# Designing a minibinder against a PTS EIIA domain

The target is a PTS EIIA type-2 domain-containing protein from Enterococcus.

Target sequence: MVKKEIMYQTNFQTKEELFQGVTAFLVDKGFATAEFEAALREREERFPTGLPSEPPAAIPHSDGTYAKEDVIVGILNEQPLEFYQMGTNKSTLLHPRIVFVLLVRDKVTHLDQLQRIIEKAKDHDFLVRLQDASDEGQFTSLIQEEL

Starting binder sequence: MSEEKIRRKGEELIEKMEKVLEKYKKTGKREDLQEFIIYLMGLIDIPNDDLKEQIDNLISELESLNIKDEELKRQIKDSIEILKEIKQ

Backbone model:
Amino acid sequence: MVKKEIMYQTNFQTKEELFQGVTAFLVDKGFATAEFEAALREREERFPTGLPSEPPAAIPHSDGTYAKEDVIVGILNEQPLEFYQMGTNKSTLLHPRIVFVLLVRDKVTHLDQLQRIIEKAKDHDFLVRLQDASDEGQFTSLIQEEL
Amino acid sequence: MSEEKIRRKGEELIEKMEKVLEKYKKTGKREDLQEFIIYLMGLIDIPNDDLKEQIDNLISELESLNIKDEELKRQIKDSIEILKEIKQ
């Protein structure tokens, strides 16, 4: 079963700060090892994960090497971050506030969860409700019940 | 069996990507090529040692497209480069 965690109204200034912050969060909960931060950074550098949805999002992830649990972290950052669009060689820059971090050990489950997030991101109303959530409780309910 | 299941997932993604390219050839719609990029994201995460010929076929098909939209041309060029990188 994939755990769904949240980080609501974070104040990261860059995607690199987000990678550090989400890794610290996951390590503190016993869900990942500290090497996950570097893995996220390396994977994002090599193949960007910005999603050209409306509003935009990003899906940073790596393989399951550093996972102790299967987790998706839904993050709403207070300011837009900079992520290059997936499927490009750093040619299109997106400015998401919504970030889904995927940490899954099993490769088949990983692919299934990635596909689910991408399909859900086609739902403009869902993304608007995530971005416009009025409090942490509403954001949590959206992530845990609808993602 | 997880290796076989992963390989089948990779083959499914390639089939979806080929269908989207064929649809684009008929419609000329930007949305159809944008869908290709979404499937490419899934393919990046798959071990593809057994899929190299299929990836070569995708690259050849992308290279054959006559794209007039400059931004879309750049995105397709990027997709080709990504496919070449993951093939190695």

Every structure and binding effect described here is computed, and none is measured.

## 1. p.Pro47Lys

After p.Pro47Lys, does the binder attach to the target better than its parent, the best design so far?

Result: No, it is predicted to attach about as before, so the starting design remains the parent. In a binder loop, Pro47 rests against the target's Lys107. Lysine gives up that contact and brings a positive charge near the target's Arg46. New contacts from binder helix 2, including Met41 against the target's Leu114, may offset the likely repulsion.

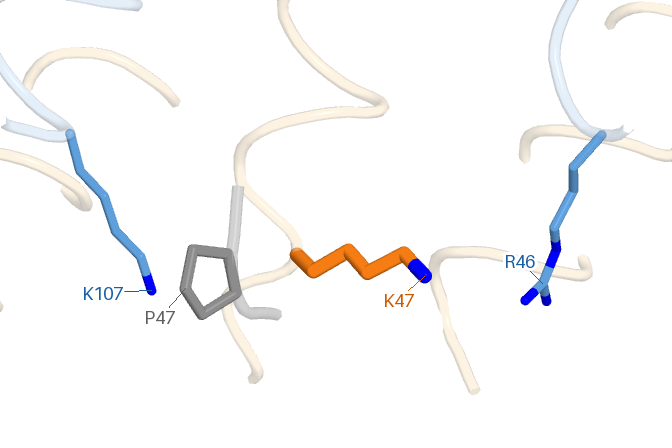
Close-up of p.Pro47Lys with the target's Arg46 and Lys107, showing the old side chain in gray, the new one in orange and target residues in blue. Only one of the repeated predictions is pictured each time, with dashes for its possible hydrogen bonds; a bond that most other predictions lack is treated as absent in the text.

## 2. p.Ile44Trp, p.Glu81Asn and p.Ile86Tyr

Do p.Ile44Trp, p.Glu81Asn and p.Ile86Tyr together raise binding?

Result: They don't; they lower predicted binding, and the variant is dropped. On binder helix 2, Trp44 lies against the target's Phe47 as isoleucine does. On helix 4, the shorter Asn81 loses glutamate's hydrogen bond to the target's Asn89, and Tyr86 loses isoleucine's contact with Phe47. Larger rings may fit poorly around Phe47, but no single mutation can be blamed.

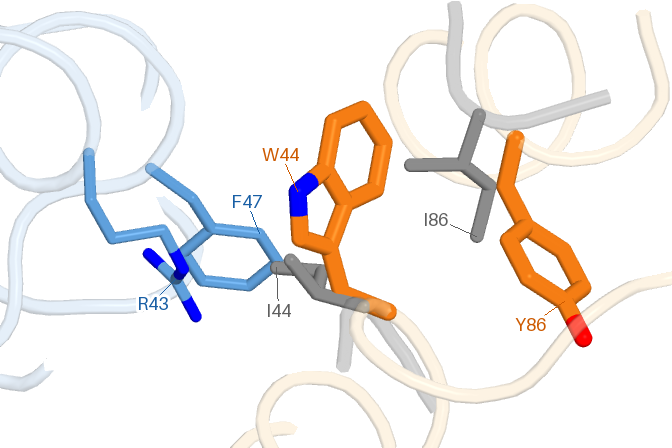
Close-up of p.Ile44Trp and p.Ile86Tyr with the target's Arg43 and Phe47.

## 3. p.Leu40Trp

Suppose p.Leu40Trp is introduced into the binder. What happens to its binding?

Result: The prediction is little change, and the parent stays. Leu40, on binder helix 2, has no lasting contact with the target, whereas the larger tryptophan reaches the target's Gly87. Meanwhile the binder's Pro47 and Glu85 stop resting on the target's Lys107 and Phe47, respectively, so the gains and losses may cancel.

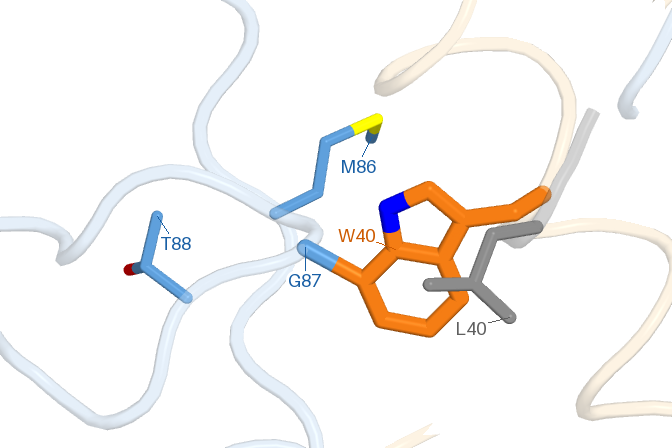
Close-up of p.Leu40Trp with the target's Met86, Gly87 and Thr88.

## 4. p.Ile46Ser

How does p.Ile46Ser alter the interaction between binder and target?

Result: It leaves the modelled interaction essentially unaltered and is not kept. The binder's loop residue Ile46 makes a hydrophobic contact with the target's Leu111, which small, polar serine only grazes. Either that contact is worth little, or new hydrogen bonds compensate, from the binder's Gln75 to the target's Thr92 and from the binder's Ser79 to the target's Gly87 backbone.

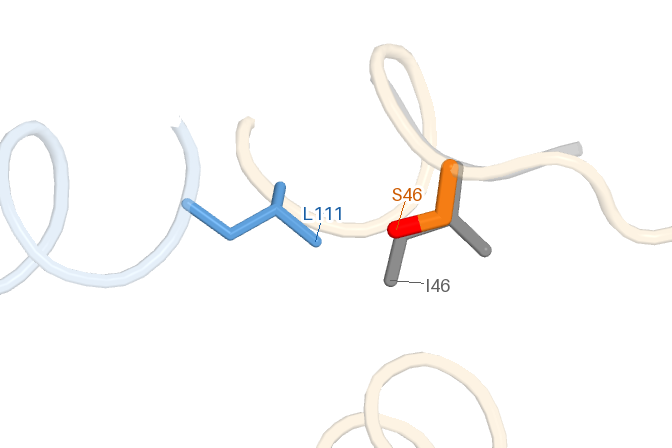
Close-up of p.Ile46Ser with the target's Leu111.

## 5. p.Asp78Gln

Should the p.Asp78Gln variant bind the target worse than the parent?

Result: Yes, it is expected to bind worse, and it is discarded. Asp78, on binder helix 4, sits against Thr88 and Asn89 in a target loop and hydrogen-bonds to Ser91 and the Asn89 backbone. Glutamine keeps all of this, so the local contacts do not explain the decline, although the binder's Ile86 leaves the target's Phe47. Losing the negative charge may matter, since a neutral amide generally accepts hydrogen bonds less strongly than a carboxylate.

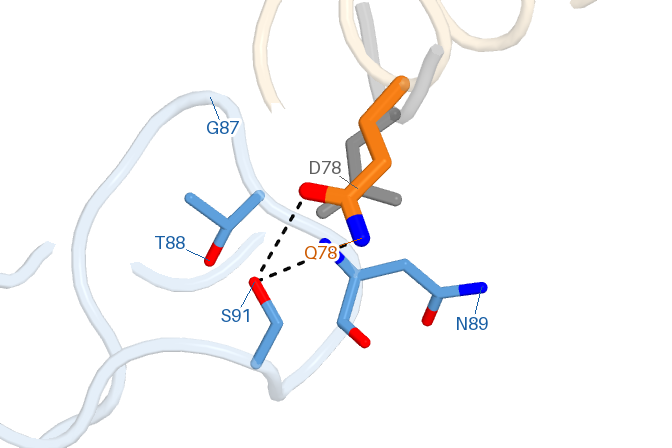
Close-up of p.Asp78Gln with the target's Gly87, Thr88, Asn89 and Ser91.

## 6. p.Met41Val, p.Ile44Arg and p.Arg74Asn

With p.Met41Val, p.Ile44Arg and p.Arg74Asn, does the binder attach better than before?

Result: No, it is predicted to attach far less well, and the parent stands. In the parent, Met41 and Ile44 of helix 2 cover the target's Met86 and Phe47, while Arg74 of helix 4 hydrogen-bonds to the target's Ser91. The variant cannot be placed reliably on the target, so its contacts are unknown. Shortening two contacting side chains and putting a charge into a hydrophobic patch could each contribute.

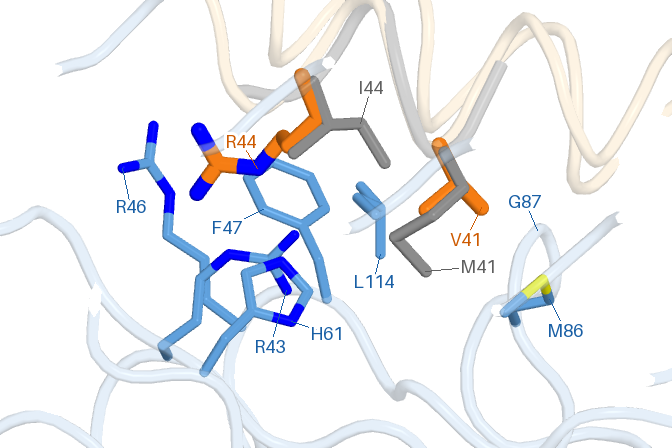
Close-up of p.Met41Val and p.Ile44Arg, with the variant laid onto the parent's pose, among target residues including Arg43, Arg46, Phe47 and Met86.

## 7. p.Gly42Met

Does p.Gly42Met raise binding?

Result: It does in the prediction, and this variant becomes the parent. With no side chain, Gly42 on binder helix 2 only brushes the target's Leu111 and Leu114. Methionine extends to Leu114, Gln115 and Ile118 on a target helix. Its flexible, nonpolar chain probably fills vacant space and shields hydrophobic surface from water. Methionine also favors a helix more than glycine does.

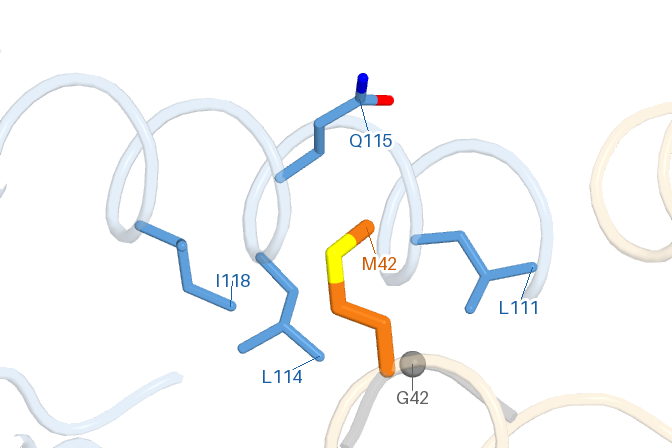
Close-up of p.Gly42Met with the target's Leu111, Leu114, Gln115 and Ile118.

## 8. p.Ser2Ala, p.Lys5Gln and p.Arg74Lys

Suppose the binder receives p.Ser2Ala, p.Lys5Gln and p.Arg74Lys. What becomes of its binding?

Result: Hardly any change is predicted, and none of the three is kept. On binder helix 1, position 2 still skims the target's Val108 and position 5 still leans on it. On helix 4, Lys74 stays against the target's Ser91 but lacks arginine's hydrogen bond to its backbone. That bond appears dispensable, at least in this combination.

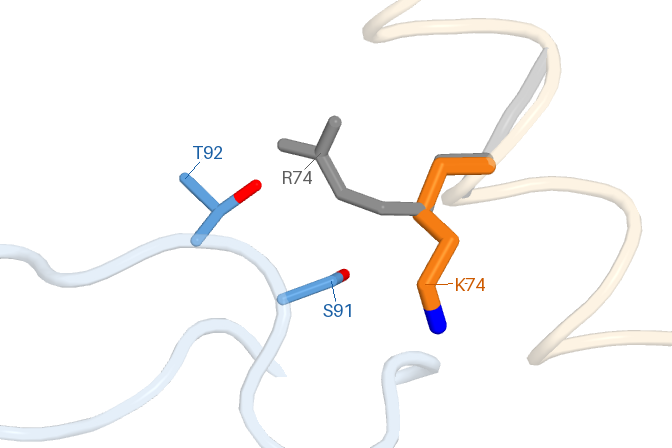
Close-up of p.Arg74Lys with the target's Ser91 and Thr92.

## 9. p.Asp78Glu

How does p.Asp78Glu change the interaction with the target?

Result: The modelled interaction is enhanced, and the mutation joins Met42 in a new parent. The binder's Glu78 retains aspartate's contacts with the target's Thr88, Asn89 and Ser91, and now also nestles against Ser91. The binder's Ile37 leaves the target's Met86. Glutamine is similar in length to glutamate yet is predicted to weaken binding, which suggests that the extra reach helps when it comes with a negative charge.

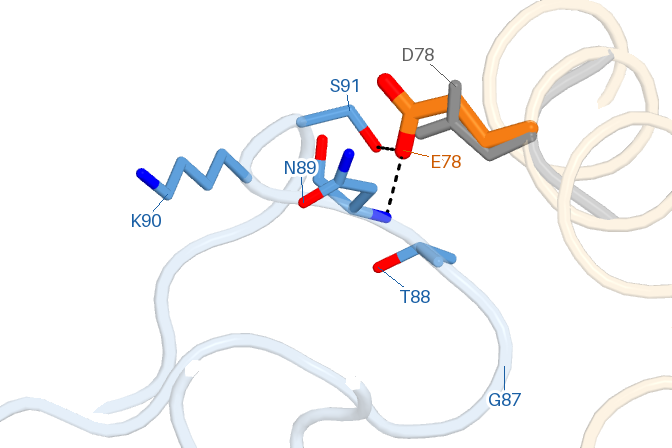
Close-up of p.Asp78Glu with the target's loop from Gly87 to Ser91.

## 10. p.Lys9Arg

Should the p.Lys9Arg variant bind worse than the parent?

Result: No, it is expected to bind about the same, and lysine stays. Lys9, on binder helix 1, lies across the target's Val108 and Leu111 and forms a salt bridge with Asp112. Arginine preserves the bridge and the Leu111 contact, exchanging Val108 for a hydrogen bond to Gln115. Either long, positive side chain seems to suit this spot.

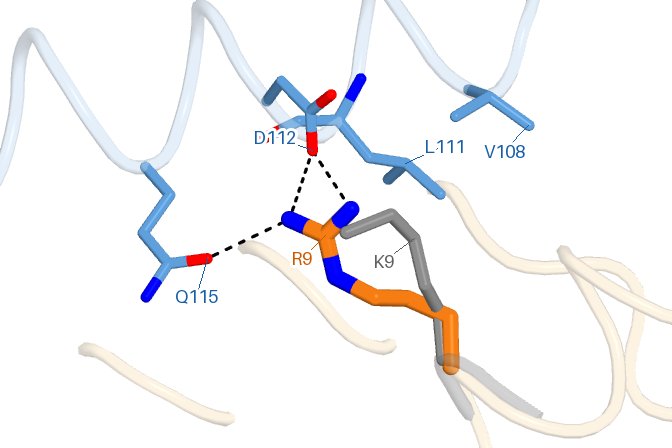
Close-up of p.Lys9Arg with the target's Val108, Leu111, Asp112 and Gln115.

## 11. p.Ser2Val, p.Ile6Leu and p.Ile37Phe

After p.Ser2Val, p.Ile6Leu and p.Ile37Phe, does the binder attach better?

Result: Yes, it is predicted to attach better, and all three pass into the new parent. On binder helix 1, Val2 remains marginal at the target's Val108, and Leu6 meets the target's Lys107 and Val108 just as isoleucine does. On helix 2, Phe37 extends isoleucine's contact with the target's Gly87 to include Thr88, while Met41 loses touch with the target's Thr49. A flat ring could suit the backbone exposed at a glycine, but the gain belongs to the three mutations together.

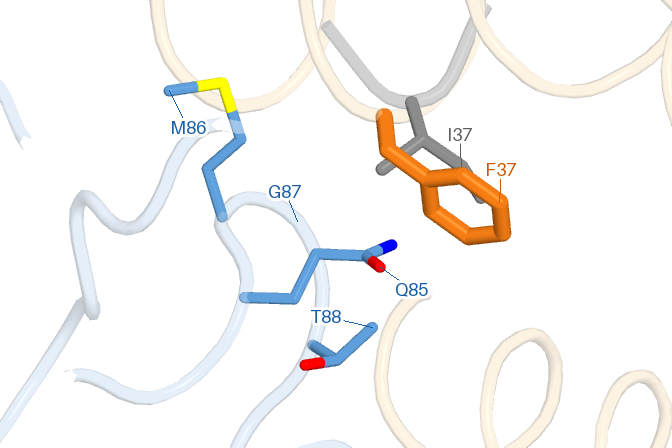
Close-up of p.Ile37Phe with the target's Gln85, Met86, Gly87 and Thr88.

## 12. p.Ile38Thr

Does p.Ile38Thr strengthen binding?

Result: It doesn't; predicted binding is flat, and the parent is unchanged. Ile38, on binder helix 2, touches the target's hydrophobic Leu51, Met86 and Ile118. The smaller, more polar threonine keeps only Ile118, and the binder's Glu35 comes near the target's similarly charged Glu119. Both changes look unfavorable, so the contacts do not account for this tolerance.

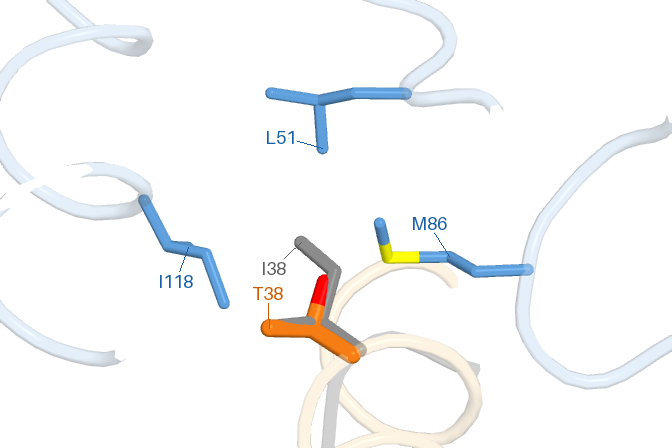
Close-up of p.Ile38Thr with the target's Leu51, Met86 and Ile118.

## 13. p.Lys5Glu

Suppose p.Lys5Glu reverses a charge on binder helix 1. What happens to binding?

Result: The model shows little change, so Lys5 remains. Lysine, glutamate and the earlier glutamine all lean on the target's Val108. The contact probably uses the nonpolar stem that these side chains share, leaving the charge at the tip unimportant.

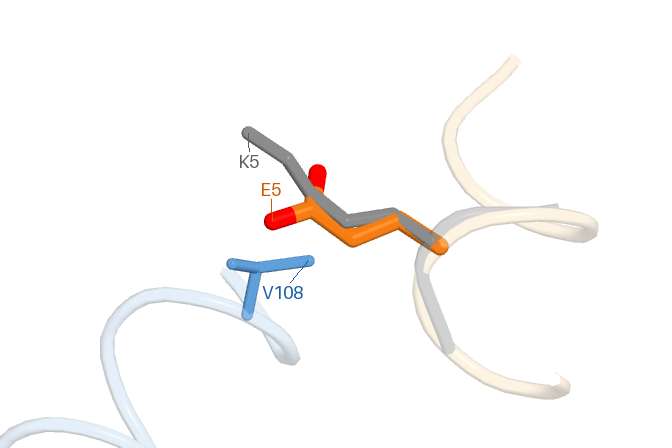
Close-up of p.Lys5Glu with the target's Val108.

## 14. p.Gln34Asn

What does p.Gln34Asn do to the interaction?

Result: The computed interaction is much the same, and the mutation is set aside. Gln34, on binder helix 2, has no persistent partner on the target, while the shorter asparagine settles against the target's Pro52. A small polar group touching proline presumably buries too little surface to matter.

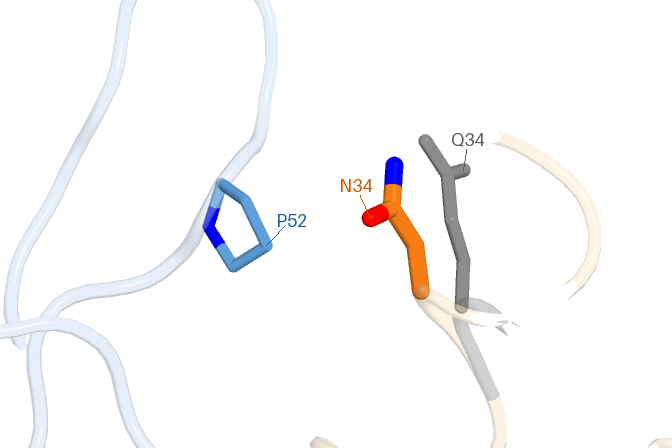
Close-up of p.Gln34Asn with the target's Pro52.

## 15. p.Lys9Glu, p.Asp45Glu and p.Ile86Pro

Should a variant carrying p.Lys9Glu, p.Asp45Glu and p.Ile86Pro bind worse than the parent?

Result: Yes, it is expected to bind far worse, and it is discarded. On binder helix 1, Glu9 replaces the salt bridge to the target's Asp112 with a pairing of like charges. On helix 2, Glu45 keeps aspartate's salt bridge to the target's Arg43 and hydrogen bond to His61, but leaves His110 for Leu114. Pro86 loses the target's Phe47 and may distort the end of binder helix 4.

The binder's Phe37 also comes away from the target's Gly87 and Thr88. Any of the three mutations could contribute, and their shares cannot be separated.

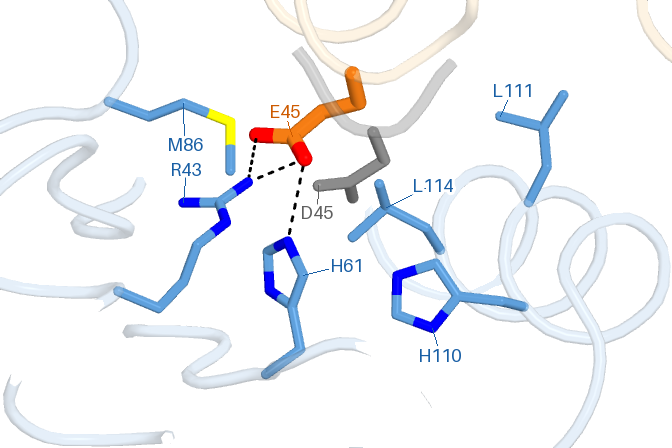
Close-up of p.Asp45Glu with target residues including Arg43, His61, His110 and Leu114.

## 16. p.Ile46Leu

Does p.Ile46Leu make the binder attach better than before?

Result: No, predicted attachment is about as before, and isoleucine stays. Leucine preserves this binder loop's contact with the target's Leu111, which the binder's Met42 now also reaches. Since serine is tolerated too, position 46 seems to place few demands on its side chain.

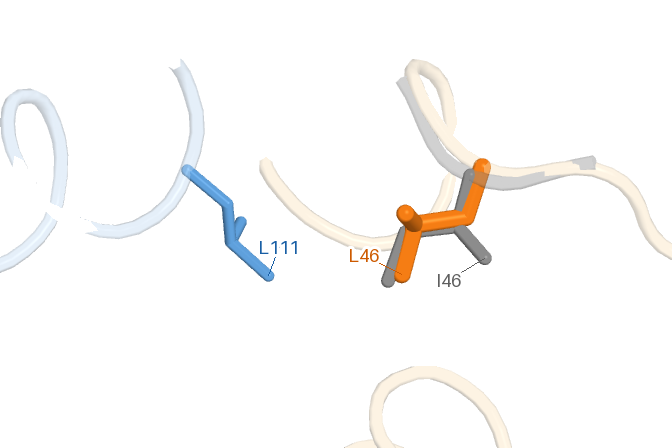
Close-up of p.Ile46Leu with the target's Leu111.

## 17. p.Gly28Lys

Does p.Gly28Lys increase binding?

Result: It doesn't; computed binding stays level, and the parent is retained. Position 28 lies in a binder loop where neither glycine nor lysine engages the target. The added charge probably just faces water.

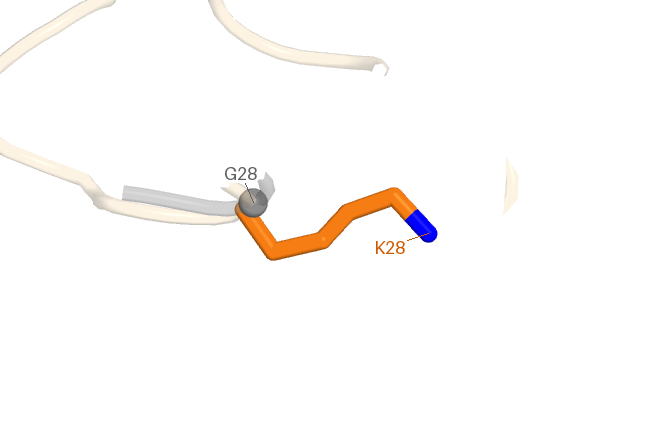
Close-up of p.Gly28Lys, with no target residue near enough to be drawn.

## 18. p.Tyr39Ala

Suppose p.Tyr39Ala removes a ring from binder helix 2. How does binding respond?

Result: Little change is expected, and Tyr39 stays. Neither this parent's tyrosine nor the alanine holds a steady contact with the target, which may explain the tolerance. Elsewhere, the binder's Lys16 approaches the target's like-charged Lys122, and the binder's Asp45 stops resting against the target's His110, without evident cost.

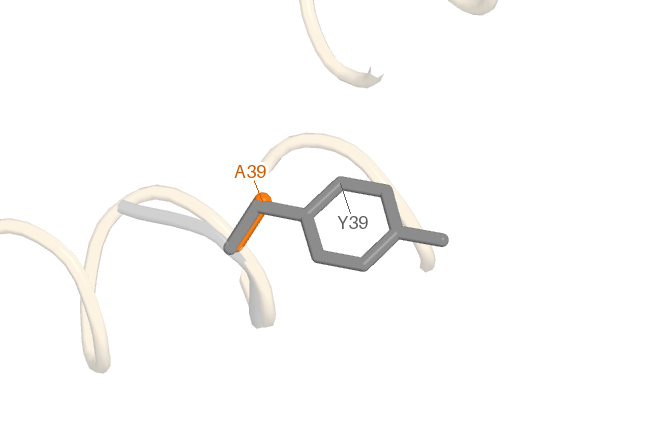
Close-up of p.Tyr39Ala, with no target residue near enough to be drawn.

## What does this target want from a binder?

The best design is variant 11, which carries p.Ser2Val, p.Ile6Leu, p.Ile37Phe, p.Gly42Met and p.Asp78Glu. It is predicted to bind far better than the starting design, with a confidently modelled interface.

Final binder sequence: MVEEKLRRKGEELIEKMEKVLEKYKKTGKREDLQEFFIYLMMLIDIPNDDLKEQIDNLISELESLNIKDEELKRQIKESIEILKEIKQ

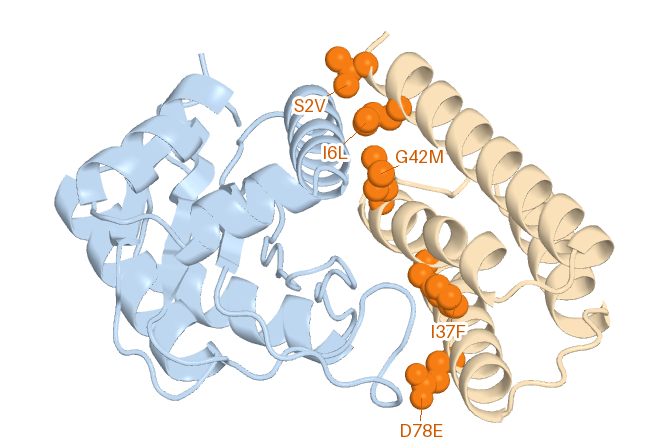
The whole final complex, with the target in pale blue, the binder in pale orange and side chains that differ from the start as orange spheres.

The predictions favor hydrophobic coverage from binder helix 2, most clearly a long, nonpolar Met42 against the target's Leu114, Gln115 and Ile118. The binder's Met41 covers the target's Met86 and Leu114, while its Ile44, Ile82 and Ile86 gather around the target's Phe47. Phe37 over the target's Gly87 and Thr88 is favored in combination with Val2 and Leu6.

Among polar contacts, the predictions favor an acid at binder position 78, preferably glutamate, facing the target's loop from Thr88 to Ser91. The best design also pairs its Lys9, Asp45 and Glu85 with the target's Asp112, Arg43 and Arg46, respectively, and arginine serves about equally at position 9. Binder positions 5, 28, 34, 38, 39, 40, 46 and 47 tolerate the single mutations tried, without gaining from them.

The predictions argue against a neutral glutamine at binder position 78. With less certainty, because these changes appear only in combinations, they also argue against shrinking Met41, placing charge or bulk at 44, putting an acid at 9, shortening Glu81 or Arg74 to asparagine, lengthening Asp45, and replacing Ile86 with tyrosine or proline.